Mutating a nanobody against a DUF5655 domain-containing protein

The target was a DUF5655 domain-containing protein from Actinomycetota.

Target sequence: MPAWTCPNCQRRFARRGQGHECAPAMTVEEYFATGPPFERPVFEAVLEALRPLGPIHVEPVSVGIFLKRAQTFAQLRPMTRWVTLSFSLRREVRHPLITRKVIAHGGRYFHVVKLTGPDDLDEQIVDWLTEAYADAPD

Starting nanobody, numbered sequentially rather than by an antibody scheme: EVQLVESGGGLVQPGGSLTLSCAASGFTFSIYFMAWYRQAPGKKRELVAGVTVTGRTIYMDSVKGRFTISRDNAKNSVYLQMNSLRAEDTAVYYCAARLRRYIGKLYWGQGTLVTVSS

Backbone model:
């Protein structure tokens, strides 16, 4: 898989000059040294659910956590009282858990769900994340 | 007690076909995600294909177009039809279930060996 390393932030992307949140990657421990305490349990629940699928590159930056194969297939961003979980599929899904507008770009459909805690991570969301992982280029 | 029993592994030449079967018991089969994983020598176990409760199938790119997963809820069984087999498909294949009560945990079968060799 060809990849491009941004000369400013040193992070890797699928395409040269790809638009991104241009900030250095952090370690997981650096990321969770600040920010809202409720975020880490949500992240850990998501990662545990996805662990059996195969390799995942976890890339925290100042604005959130990107979950990647060659490309980002999911990301977590903290809000005031919940974590926003987004994931890309090759199809548009209409479902009550997906309350924000689905954004189509480049043959991908970006979906967003809200997680107020680890218990909000249910089987339906894990199925979508599994599909997103399988759909991602390696 | 959850049980998953794989069968159908064996030796096959490149370009050949095999059908793997997994018989499940000890849970309400029809309402859980089922999958096939494989582990090649010296590698981590990896997802091959999955089938959701609603019947939607998920395939890793390495097997898309060659493998077909299916489930038969009446027989509590999941199948993997493997066509156009290649040497790199050689692995122990495992049936797996993600039970709703234990989200984030998979239950595994004992595995069945598939060897693709000339």
């Amino acid at each position: 898989m060809p990849a491009w390393t941004c000369p400013n932030c040193q992070r890797r992307f699928a395409r040269r000059g790809q638009g991104h949140e241009c900030a250095p990657a952090m370690t997981v421990e650096e990321y969770f040294a600040t920010g809202p305490p409720f975020e880490r349990p949500v992240f850990e629940a998501v990662l545990e659910a996805l662990r059996p699928l195969g390799p995942i590159h976890v890339e925290p930056v100042s604005v959130g956590i990107f979950l990647k194969r060659a490309q980002t297939f999911a990301q977590l961003r903290p809000m005031t009282r919940w974590v926003t979980l987004s994931f890309s599929l090759r199809r548009e899904v209409r479902h009550p858990l997906i309350t924000r507008k689905v954004i189509a770009h480049g043959g991908r459909y970006f979906h967003v769900v809200k997680l107020t805690g680890p218990d909000d991570l249910d089987e339906q969301i894990v199925d979508w994340l599994t599909e997103a992982y399988a759909d991602a280029p390696d | 007690e959850v049980q998953l029993v794989e069968s159908g592994g064996g030796l096959v030449q490149p370009g050949g076909s095999l059908t793997l079967s997994c018989a499940a018991s000890g849970f309400t089969f029809s309402i859980y995600f089922m999958a096939w994983y494989r582990q090649a020598p010296g590698k981590k176990r990896e997802l091959v294909a999955g089938v959701t409760v609603t019947g939607r199938t998920i395939y890793m790119d390495s097997v898309k177009g060659r493998f077909t997963i299916s489930r038969d809820n009446a027989k509590n069984s999941v199948y993997l039809q493997m066509n156009s087999l290649r040497a790199e498909d050689t692995a122990v294949y495992y049936c797996a279930a993600r039970l709703r009560r234990y989200i984030g945990k998979l239950y595994w079968g004992q595995g069945t060996l598939v060897t693709v060799s000339s």

The structures and binding effects described here may be plausible, but all were computed rather than measured.

The first mutant changed Y to S at position 32 in CDR1 and T to F at position 52 in CDR2. It ranked far better and became the working design. T52 had rested against the target's D127 alone, whereas F52 lay across D127, T130 and E131 on the same helix. S32 gave up only a faint contact with target E123. A broad ring covering more of the helix is the likeliest explanation, although the mutations were not separated and other binder residues also gained contacts.

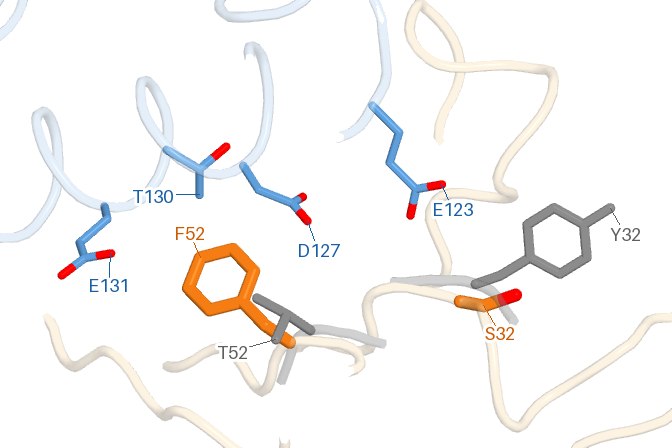
T to F at 52 and Y to S at 32, with old side chains gray, new ones orange, and target E123, D127, T130 and E131 blue. Throughout, dashed lines are the polar contacts of just the one model drawn; the text counts only contacts that most of the models share.

Next came F to S at position 33, R to Q at 56 and R to K at 98, one in each CDR. Together they were computed to be unfavorable. R98 had packed against target V126, formed a salt bridge with D127 and hydrogen-bonded to T130. K98 paired with E123 and D127 but left V126 and T130. S33 and Q56 made new hydrogen bonds, yet binder positions 33 and 52 also lost T130, so uncovering that threonine may have outweighed the polar gains.

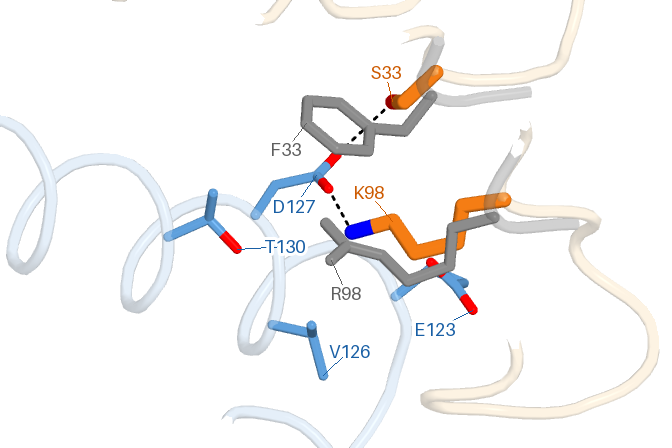
R to K at 98 and F to S at 33, with target E123, V126, D127 and T130.

Changing S to N at position 32 and I to L at 103 in CDR3 left the ranking about level, and neither was kept. N32 only grazed target E123. L103 held the isoleucine's contacts with target D122, E123 and V126 while losing L121, a modest change between similar hydrophobic side chains.

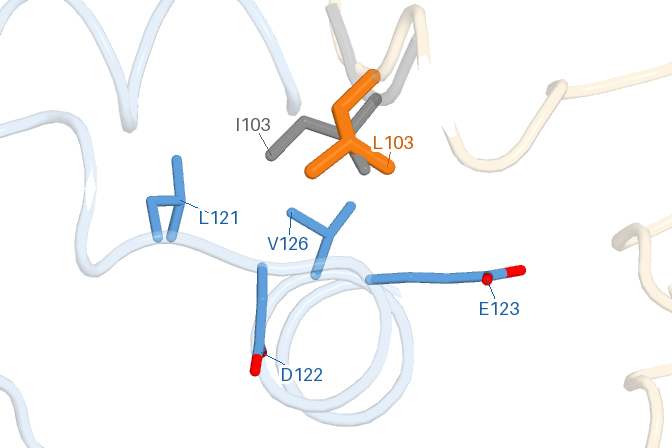
I to L at 103, with target L121, D122, E123 and V126.

F to Y at position 52, paired with I to L at 103, ranked far worse. The nanobody could not be placed reliably on the target, so there were no new contacts to read. Since L103 had just been tolerated, suspicion fell on the tyrosine, whose hydroxyl may fit poorly where F52 met the helix.

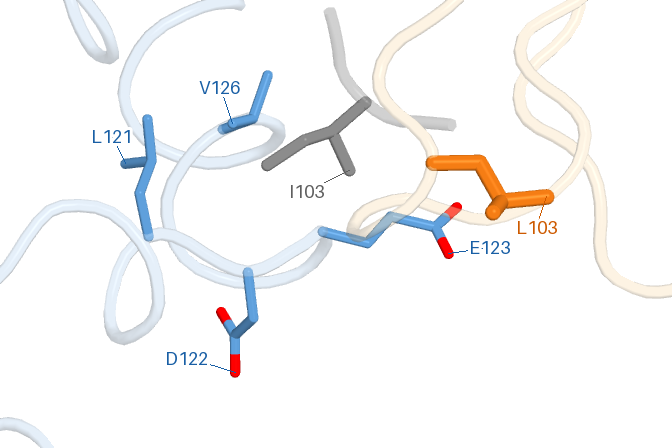
I to L at 103, overlaid on the working design's pose, with target L121, D122, E123 and V126.

A mutant with I to N at position 31 in CDR1 and R to F at 98 was expected to hurt badly, and it gave no trustworthy binding arrangement. I31 had hardly reached target E123, so the likelier cause was position 98, where phenylalanine could supply neither the salt bridge to D127 nor the hydrogen bond to T130.

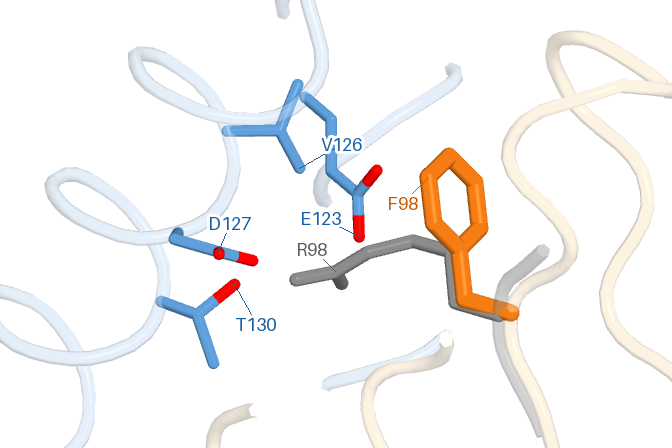
R to F at 98, overlaid on the working design's pose, with target E123, V126, D127 and T130.

Combining F to M at position 33, F to L at 52 and I to L at 103 was inferior by the score. M33 only brushed target D127 and T130, L52 kept D127 without T130 or E131, and L103 lacked L121 and V126. All the replacements were hydrophobic, which suggests that shape and reach mattered as well as greasiness.

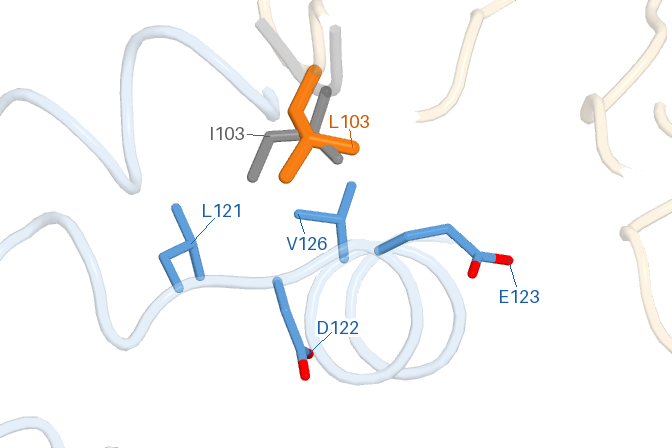
I to L at 103, beside target L121, D122, E123 and V126.

With V to S at position 53 in CDR2 and I to L at 103, the nanobody was predicted to bind more tightly, and both mutations entered the working design. S53 lost the valine's marginal contact with target E123, while L103 sat against D122, E123 and V126. These contacts do not explain the gain. The earlier neutral result with L103 points toward S53, but neither was tested alone.

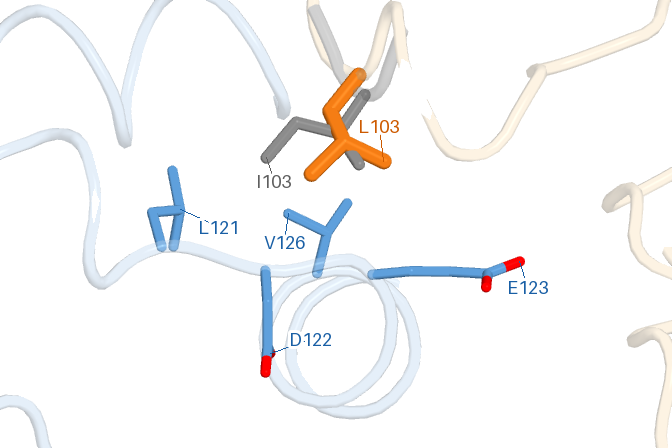
I to L at 103, near target L121, D122, E123 and V126.

I to Y at position 58 in CDR2 and L to D at 103 were computed to be strongly unfavorable, with no dependable model of the complex. I58 had fitted against target T130, E131 and A134, where tyrosine may be too bulky. Aspartate at 103 would bring a negative charge beside the target's D122 and E123. Either could have been responsible.

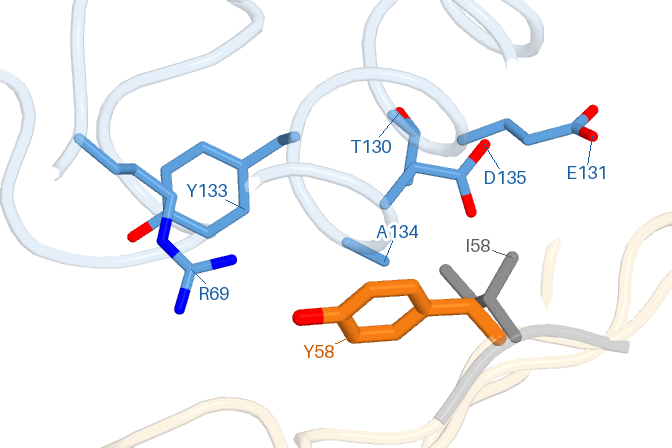
I to Y at 58, overlaid on the working design's pose, with target residues including T130, E131 and A134.

The mutant carrying R to T at position 98 and L to H at 103 ranked far worse, and its position on the target was uncertain. Threonine is short and uncharged, so it could not replace the salt bridge to target D127. Histidine also made position 103 more polar, which may have added to the loss.

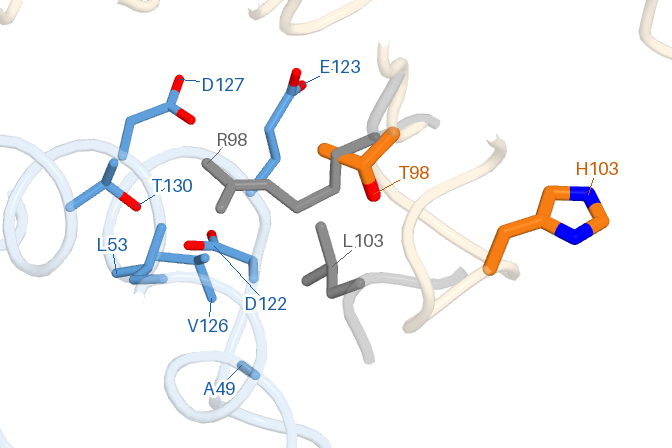
L to H at 103 and R to T at 98, overlaid on the working design's pose, with target residues including E123, V126 and D127.

F to I at position 52 with L to W at 103 was predicted to bind more weakly. The tryptophan added target A49 and L121 and a hydrogen bond to E123. However, I52 retained only D127, and the binder's R98 left V126 while its R100 lost a salt bridge to E123. Extra contact at one site apparently did not repay the losses around it.

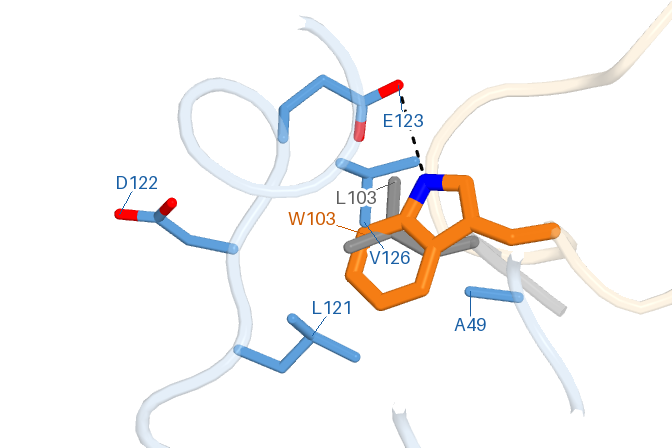
L to W at 103, with target A49, L121, D122, E123 and V126.

Mutating R to Q at position 56, Y to I at 59 in CDR2 and L to K at 103 was expected to hurt. Q56 replaced a close approach between two positive charges, binder R56 and target R91, with hydrogen bonds to R91 and E131. I59 lost a faint contact with target A134. K103 reached the backbone of target L121 but abandoned D122, E123 and V126, and the R100 salt bridge disappeared. The CDR3 losses plausibly dominated.

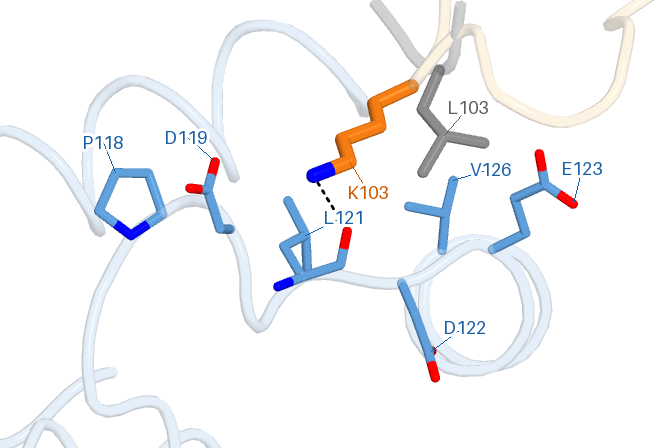
L to K at 103, with target residues including L121, D122, E123 and V126.

F to L at position 52, R to Q at 56 and L to F at 103 together ranked worse. Q56 made the same hydrogen bonds and F103 added target A49, but L52 lost T130 and E131, and R98 slipped off V126. This echoed the other mutants with an aliphatic residue at 52, and it left the effect of Q56 itself unknown.

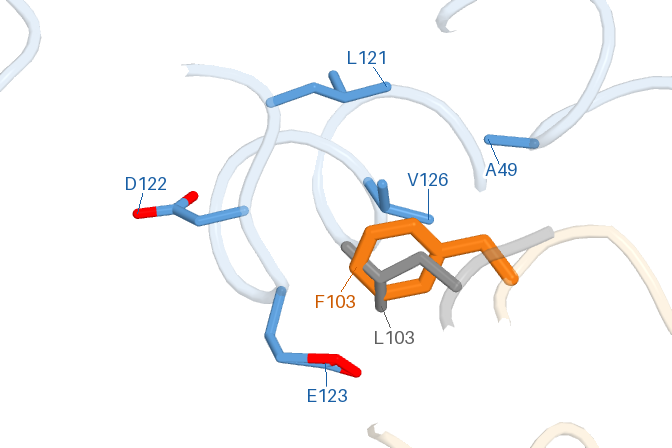
L to F at 103, with target A49, L121, D122, E123 and V126.

Within CDR3, Y to N at position 102, G to S at 104 and L to F at 106 were superior by the score, and all were carried forward. G104 had only skimmed target E48 and A49, whereas S104 settled against E48. F106 lay on target P52 as the leucine had, and aromatic rings often pair well with proline. Position 102 made no lasting contact before or after. Better packing along this second helix is a reasonable guess, with no single mutation singled out.

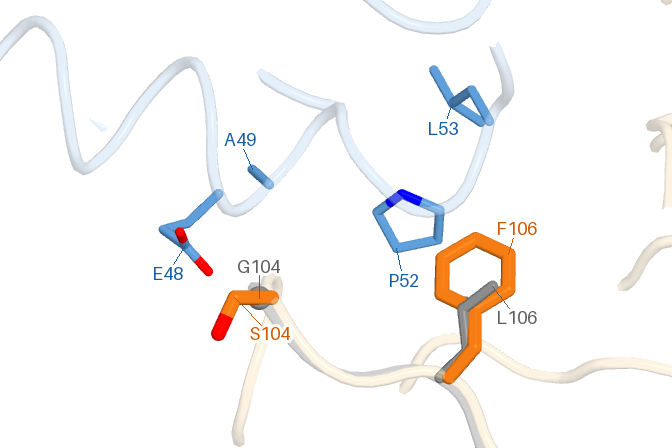
G to S at 104 and L to F at 106, with target E48, A49, P52 and L53.

R to D at position 56 plus R to Q at 98 was computed to be highly unfavorable. Aspartate might have paired with target R91, but it found no stable partner. Q98 lost the bonds to D127 and T130, binder R100 switched from E123 to D127, and F52 left E131. Once more, a large drop accompanied removal of the positive charge at 98.

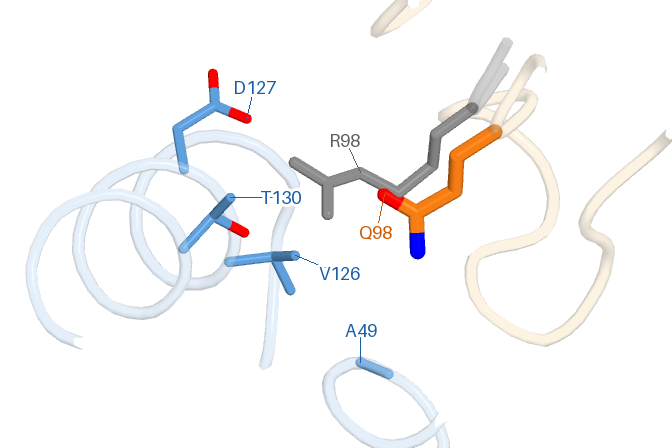
R to Q at 98, with target A49, V126, D127 and T130.

A mutant with F to Y at position 52, Y to F at 59 and R to D at 100 was predicted to bind much more weakly. Y52 hydrogen-bonded to the backbone of target D127 but no longer covered T130 or E131. D100 lost the salt bridge to E123 and was probably repelled by that acidic surface. F59 grazed target A134 as before, making the other two mutations the likelier causes.

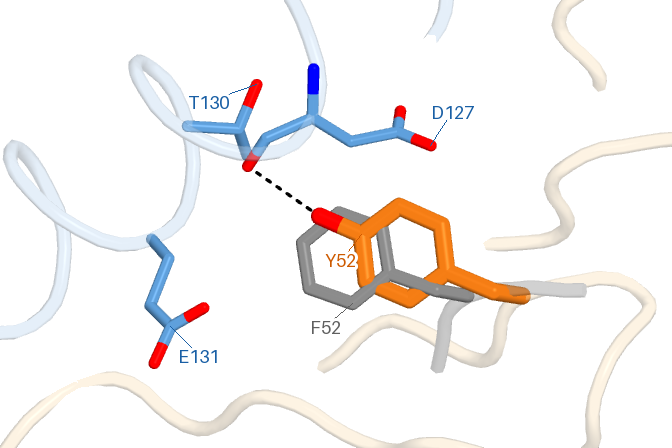
F to Y at 52, with target D127, T130 and E131.

S to G at position 30 and F to L at 33, both in CDR1, were computed to be roughly neutral and were not adopted. Position 30 had no steady partner either way. L33 made lighter contact with target T130, and binder F52 and R98 lost some packing. New hydrogen bonds from binder S32 to target E123 and from framework Y37 to the backbone of target L53 may have compensated.

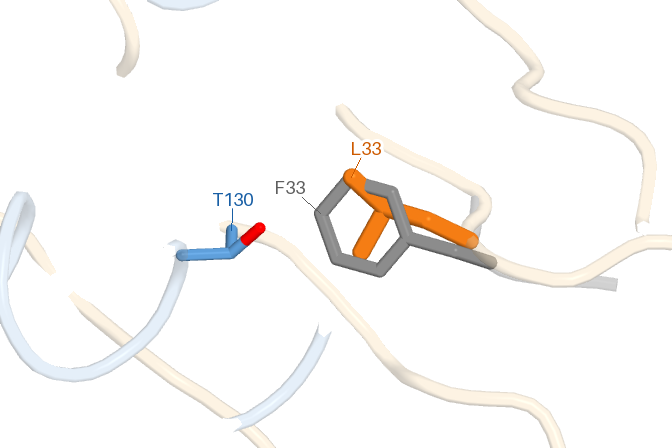
F to L at 33, with target T130.

The best design overall carried S32, F52, S53, N102, L103, S104 and F106. It ranked far better than the starting nanobody, and its interface was predicted with confidence.

Final sequence: EVQLVESGGGLVQPGGSLTLSCAASGFTFSISFMAWYRQAPGKKRELVAGVFSTGRTIYMDSVKGRFTISRDNAKNSVYLQMNSLRAEDTAVYYCAARLRRNLSKFYWGQGTLVTVSS

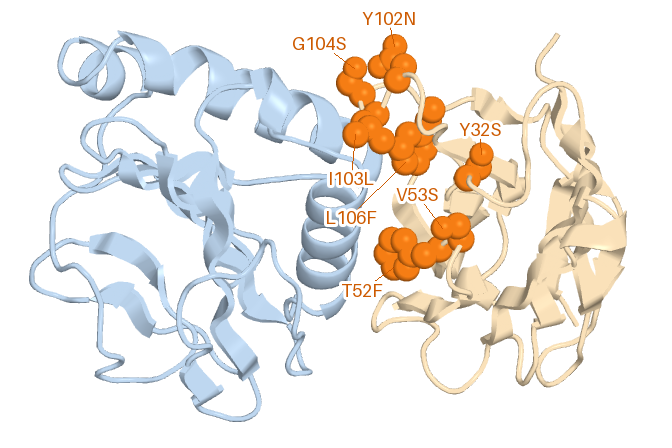
The final complex, with the target pale blue, the binder pale orange and side chains that differ from the start as orange spheres.

The predictions favor a binder that covers the target's acidic helix from E123 to A134 with both hydrophobic packing and positive charge. That means phenylalanine at 52 across D127, T130 and E131, arginine at 98 for D127 and T130, arginine at 100 for E123, and a medium-sized hydrophobic residue at 103 against D122, E123 and V126. Binder F33, I58 and M60 extend this patch, with leucine tolerated at 33. On the second helix, binder S104 meets target E48, while Y37 and F106 engage P52.

The predictions disfavor replacing R98, even with lysine, using tyrosine or an aliphatic residue at 52, and placing acidic residues at 100 or 103. Mutants with lysine or a ring at 103 also fell behind, as did all those that removed the like-charge contact at 56. Because every mutant combined several mutations, these preferences for individual positions remain inferences.